The target is a YraN family protein from a Phycisphaerae bacterium.

Target sequence: MLLQSLFSGTNNSRSTTAKRIGNFGEQFASKYLNRAGWAIISRNLHFGHDELDILALDPSRKNLVIIEVRTTASGGAPERTVTHKKRRALSRIARALKSEAQQHNCRLRVDIITIRIVANTHEIRHFKAVAVV

Starting nanobody, numbered sequentially rather than by an antibody scheme: QVQLVETGGGLVQAGGSLRLSCAASGNISKFFMMGWYRQAPGKQRELVAAIFFRGAIFYADSVQGRFTISRDNAKNAVYLQMNSLTPEDTAVYFCNAIGPPPGKPGGMDIYWGQGTQVTVSS

Predicted complex (target, then binder):
């Protein structure tokens, strides 16, 4: 298992593995939110060239929340990997949705969920109301 | 107290078109969002199209350019025109609405229809 021919450069399994880790992290985030009483409106929603990972209503239904999901398979701190470029993209999406939310006495908010995957375990952290500007 | 009833589902050949309709018992002009979701066997339910209170419209990538959502406040209905259908569009389609409960200002209750089957044969 540790010395498979797939690690000898006969394929691009590193890129495929990173995609599977990211997809796994988004599935975990979705399950966490559902169990916590959130209503997920959409995953992978596009706003022009920008994309958000999850759009949801919190359990109180008073917050419309853009949720960025960050996943790592190592011991890193994935919440620190949100670049300035990504923060600007999230800010543009937030401005587009703010007027829609305000019409219904609902506040727009941005959260980060981080998923750290180690072997067959994972750790979820939910950072609420993150400044993105 | 808000009821959503979907109609227009059925069997259609690939390349064909269908129009789904969603009749609401409440006043849809006050809803924050109305949308169409779909769920294929063994898959998670996904948003297909949404129309927001101020008229912003969003589509999933997989249906962009083929599907059109529209709202008719006078008829209290929301529609999904589906063109250029493929077998991958086969799913149960659900109408959804998000908005204040009747008699209460503010808040965002979530309402679902029972779903209508769309089957696209090759």

All structures and binding effects described here are computed predictions, not measurements.

The first variant makes the substitution G107→D in the binder's CDR3, where the glycine has no steady target contact. It is predicted to gain affinity and becomes the incumbent. D107 has no steady contact either, but binder F52 and F58 now reach target L55 and L52, respectively. Binder G106 gains a backbone hydrogen bond to target K62, while binder I98 loses target L57. The benefit may be indirect, through loop conformation.

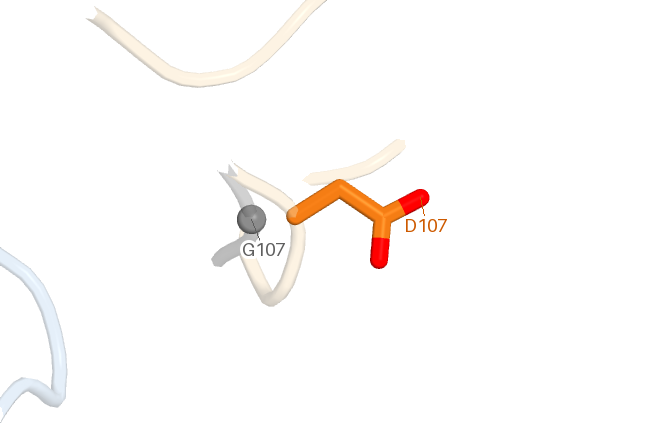
G107→D, with the old binder overlaid on the new pose and no target residue near enough to draw; close-ups show old side chains gray, new ones orange and target residues blue. In every panel, a dashed line is a polar contact in that particular model; the text counts only contacts that most of the models share.

F53→A shortens a CDR2 residue that lies against target Q103 and H104 and hydrogen-bonds to E100 through its backbone. Modelled binding holds steady, and the incumbent stays. Alanine keeps the backbone bond without the packing, suggesting that the ring contributes little.

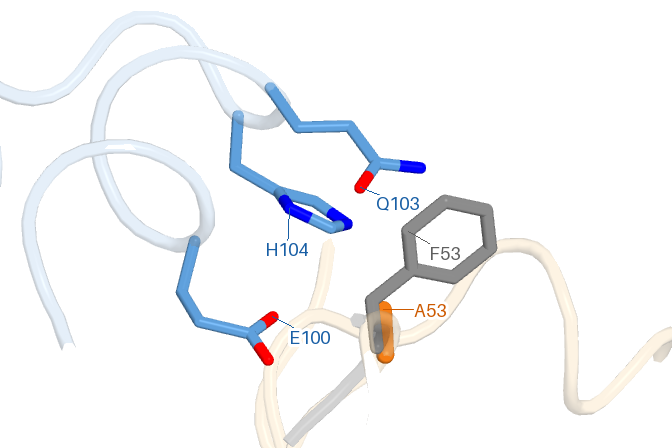
F53→A beside target E100, Q103 and H104.

I98→T alters a CDR3 residue resting on target I41. Taken on its own, it appears to disfavor binding in the model and is dropped. Threonine still touches I41, but binder A56 loses its packing on target E100, and the G106 bond to target K62 disappears. A smaller, polar side chain probably suits the hydrophobic I41 less well.

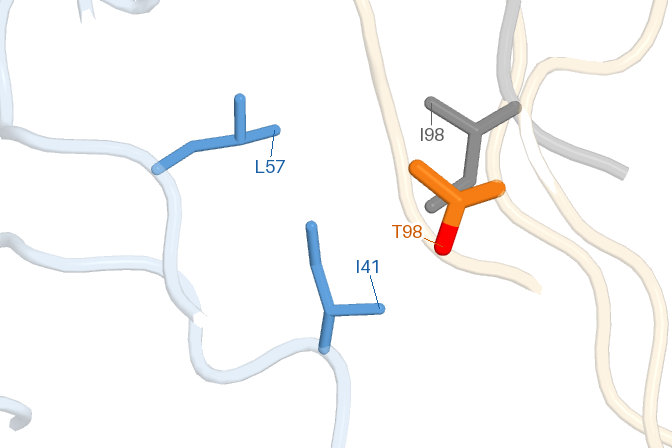
I98→T with target I41 and L57.

The next variant combines K30→L, F32→K and Y59→S. In CDR1, K30 bonds to the backbone of target Q103 and touches H104, while F32 contacts target L64, E100 and H104. In CDR2, Y59 pairs backbone to backbone with target H46. Predicted affinity falls, and the incumbent stands. L30 only grazes H104, K32 contacts H104 and C106 but leaves L64 and E100, and S59 keeps the pairing. The CDR1 changes are plausible causes, though neither is isolated.

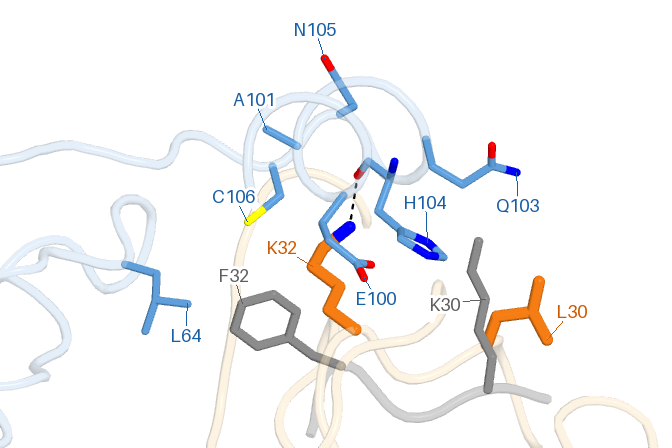
F32→K and K30→L near target L64, E100, Q103, H104 and C106.

R54→P, I57→F and I110→K are tested together. Binder R54 lies along target S99, E100 and Q103, hydrogen-bonding to S99 and, through its backbone, to E100. Binder I57 skims target H46 and F47, and I110 skims target A39. The set appears strongly detrimental to predicted binding and is discarded. No reliable pose emerges. Proline lacks a backbone NH and could disrupt the turn against E100, but the other substitutions may also contribute.

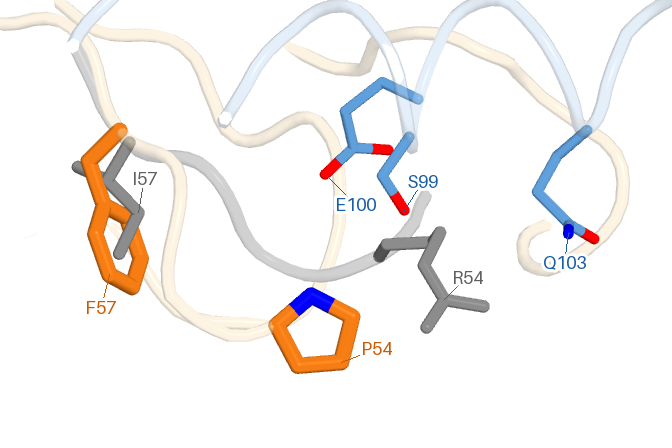
R54→P and I57→F overlaid on the earlier design's pose, with target S99, E100 and Q103.

F58→Y adds a hydroxyl to a CDR2 ring surrounded by target L45, F47, L52, I93 and L97. Computed binding is greatly weakened, so F58 stays. The variant cannot be placed with confidence. This hydrophobic pocket probably offers the hydroxyl neither room nor a hydrogen-bond partner.

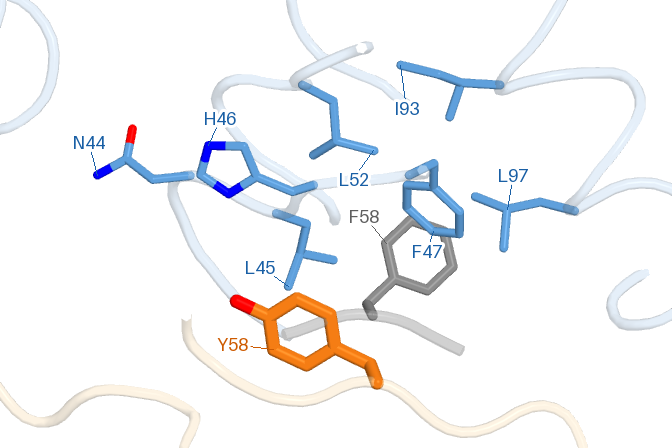
F58→Y among target L45, F47, L52, I93 and L97.

F52→I, F53→R and A56→L remodel CDR2. Binder F52 contacts target L55, L97 and E100, F53 contacts E100, Q103 and H104, and A56 touches E100 and bonds to it through the backbone. There is probably no real difference in predicted affinity, and the incumbent remains. The pose shifts: I52 keeps only E100, R53 forms a salt bridge with it, and L56 reaches target F47. Binder D107 also pairs with target K62. These gains may offset the lost packing.

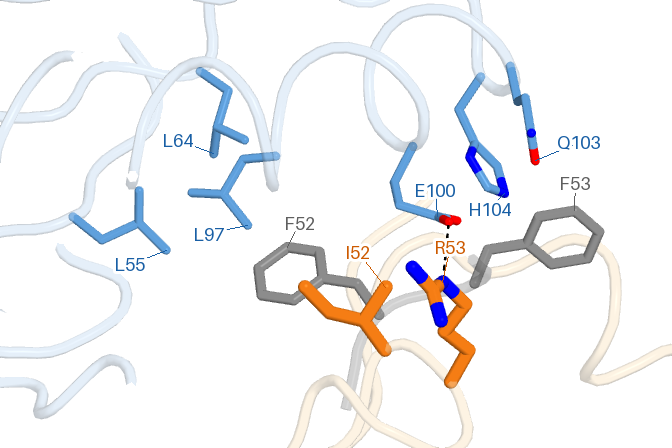
F52→I and F53→R near target L55, L97, E100, Q103 and H104.

F32→L replaces the CDR1 ring that contacts target L64, E100 and H104. Modelled binding improves, and this variant becomes the incumbent. Leucine gives up L64 but retains the other packing and the backbone bond to H104. A smaller hydrophobic group may fit more easily, although the contacts alone do not explain the gain.

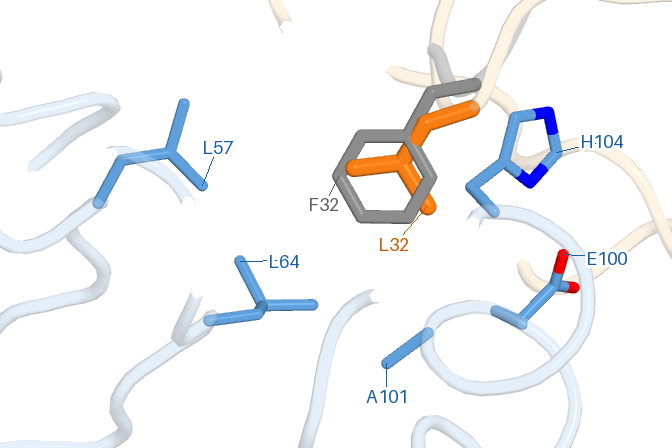
F32→L with target L64, E100 and H104.

F53→L, A56→Y and I57→L again change CDR2. Binder F53 lies on target Q103 and H104, A56 on E100, and I57 lightly on H46 and F47. Together they appear to disfavor binding strongly in the model and are not kept. L53 loses Q103, and L57 remains peripheral. Y56 spreads over target F47, A96 and E100 but loses its backbone bond to E100, as does binder G55, while binder F58 loses target I93. The bulky tyrosine may push the loop out of place, though it is not tested alone.

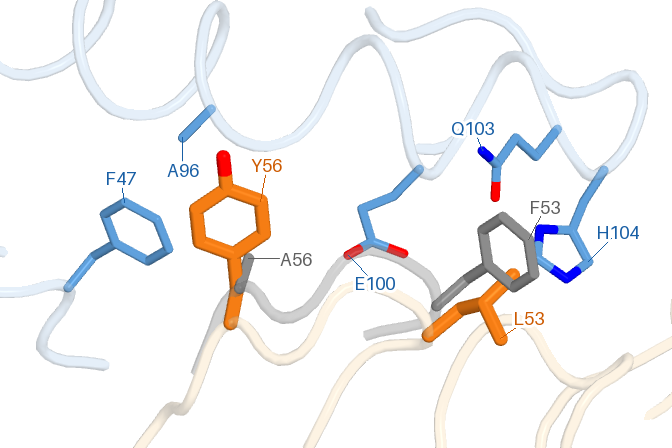
F53→L and A56→Y near target F47, A96, E100, Q103 and H104.

Y59→N changes the binder residue whose backbone pairs with target H46. Predicted affinity stays level, and tyrosine is retained. Asparagine makes the same bond, consistent with a contact that depends little on the side chain.

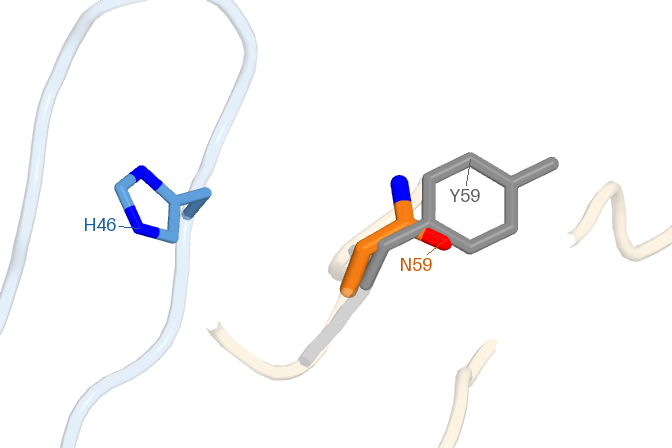
Y59→N beside target H46.

R54→L removes the binder arginine that hydrogen-bonds to target S99 and lies along S99, E100 and Q103. The substitution appears beneficial to computed binding and joins the incumbent. Leucine loses the S99 bond but keeps the packing and the backbone bond to E100. It may cover this helix surface without the cost of desolvating and ordering a long, charged side chain.

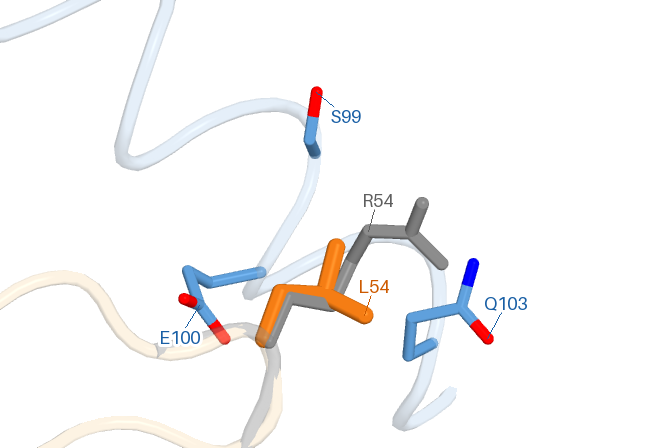
R54→L against target S99, E100 and Q103.

G106→D alters the CDR3 glycine whose backbone bonds to target K62. Predicted binding is essentially unchanged, and the substitution is not adopted. Aspartate bonds to target N105 instead, apparently an even exchange.

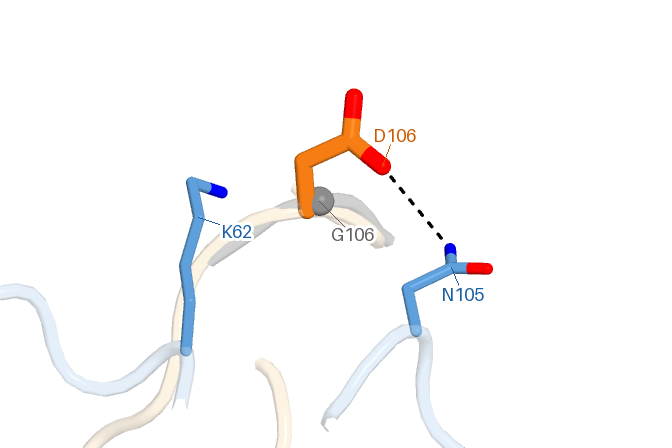
G106→D with target K62 and N105.

F53→I, L54→Y and I110→L come together. Binder F53 contacts target Q103 and H104, L54 covers S99, E100 and Q103, and I110 grazes A39. The prediction is a large loss of affinity, leaving the incumbent in place. I53 loses Q103, Y54 keeps its predecessor's contacts and adds a hydrogen bond to Q103, and L110 makes only glancing contacts. These modest differences do not explain the size of the loss.

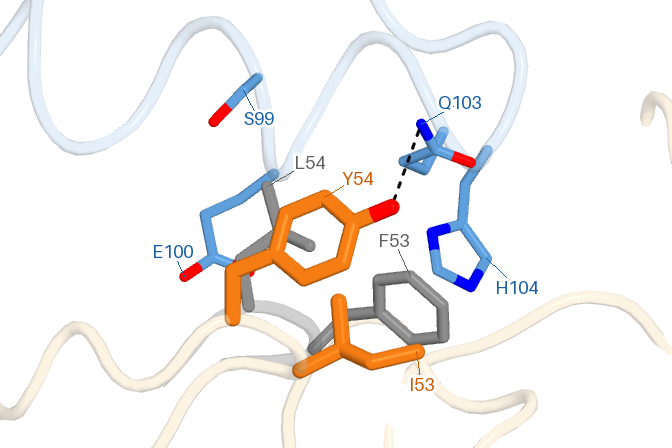
L54→Y and F53→I beside target S99, E100, Q103 and H104.

Another variant combines K30→S, F52→K and I57→F. Binder K30 has a backbone bond to target H104, F52 sits against target L55, L97 and E100, and I57 skims H46 and F47. Modelled binding deteriorates sharply, and the variant is set aside. It yields no dependable pose. A charge beside the target leucines is a possible cause, but this combination cannot establish that.

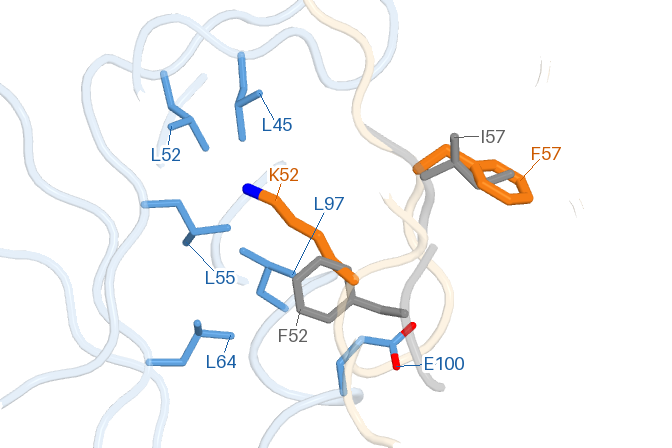
F52→K and I57→F overlaid on the earlier design's pose, with target L45, L52, L55, L64, L97 and E100.

F52→K is then made alone, replacing the same ring against target L55, L97 and E100. It appears to disfavor binding strongly in the model, and F52 is kept. Again no pose is reliable, so this substitution is sufficient to account for the preceding loss. Burying a charge among leucines probably costs more than the nearby E100 can repay.

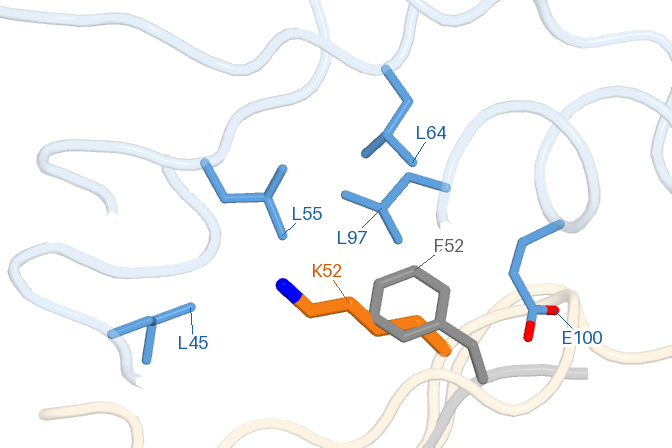
F52→K overlaid on the earlier design's pose, with target L45, L55, L64, L97 and E100.

A56→V, Y59→F and D107→V are combined. Binder A56 touches and backbone-bonds to target E100, Y59 pairs with H46, and D107 only brushes K62. Predicted affinity rises, and all three enter the incumbent. V56 adds target F47 and A96 while keeping the E100 bond, F59 preserves the H46 pairing, and V107 rests on K62. Binder M108 gains target L57, C106 and a backbone bond with R61, while the G106 bond to K62 is lost. Added nonpolar packing plausibly helps, but no single substitution can be credited.

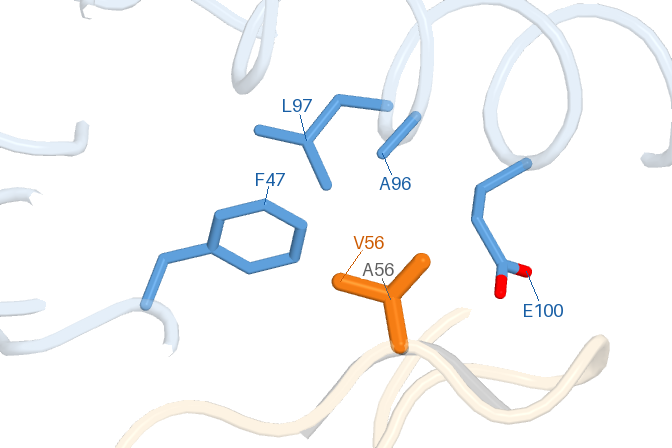
A56→V with target F47, A96, L97 and E100.

This design is the best overall, with a confidently modelled interface and predicted binding far better than that of the start. It carries F32→L, R54→L, A56→V, Y59→F and G107→V, the last by way of aspartate.

Final sequence: QVQLVETGGGLVQAGGSLRLSCAASGNISKFLMMGWYRQAPGKQRELVAAIFFLGVIFFADSVQGRFTISRDNAKNAVYLQMNSLTPEDTAVYFCNAIGPPPGKPGVMDIYWGQGTQVTVSS

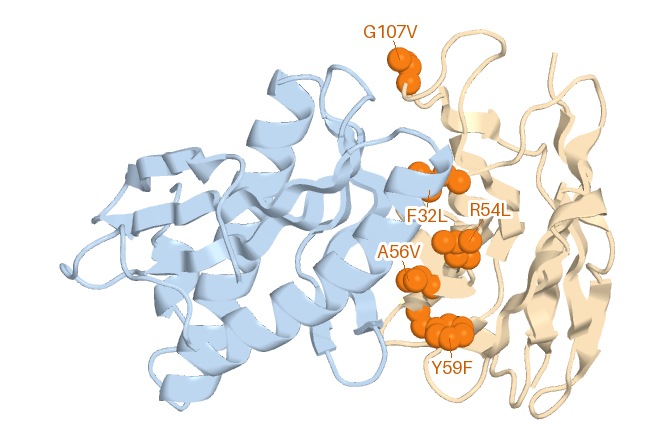
The whole final complex, with the target pale blue, the binder pale orange and side chains that differ from the start as orange spheres.

The predictions favor a hydrophobic CDR2 at the center of the interface. Binder position 58 prefers phenylalanine in the pocket of target L45, F47, L52, I93 and L97. Position 52 favors a nonpolar side chain against target L55, L64 and L97, with isoleucine tolerated in one combination. Leucine suits binder positions 32 and 54 along the target helix from S99 to H104, and isoleucine suits position 98 against target I41. Valine at 56 and 107 is supported only as part of a combined change.

Backbone hydrogen bonds link CDR1 to target H104, binder residues 53 to 56 to target E100, and binder residue 59 to target H46. The side chains at 53, 59 and 106 show some latitude. The predictions argue against lysine at 52, tyrosine at 58 and threonine at 98. Proline at 54, tyrosine at 54 or 56 and lysine at 32 are also suspect, although each appears only alongside other substitutions.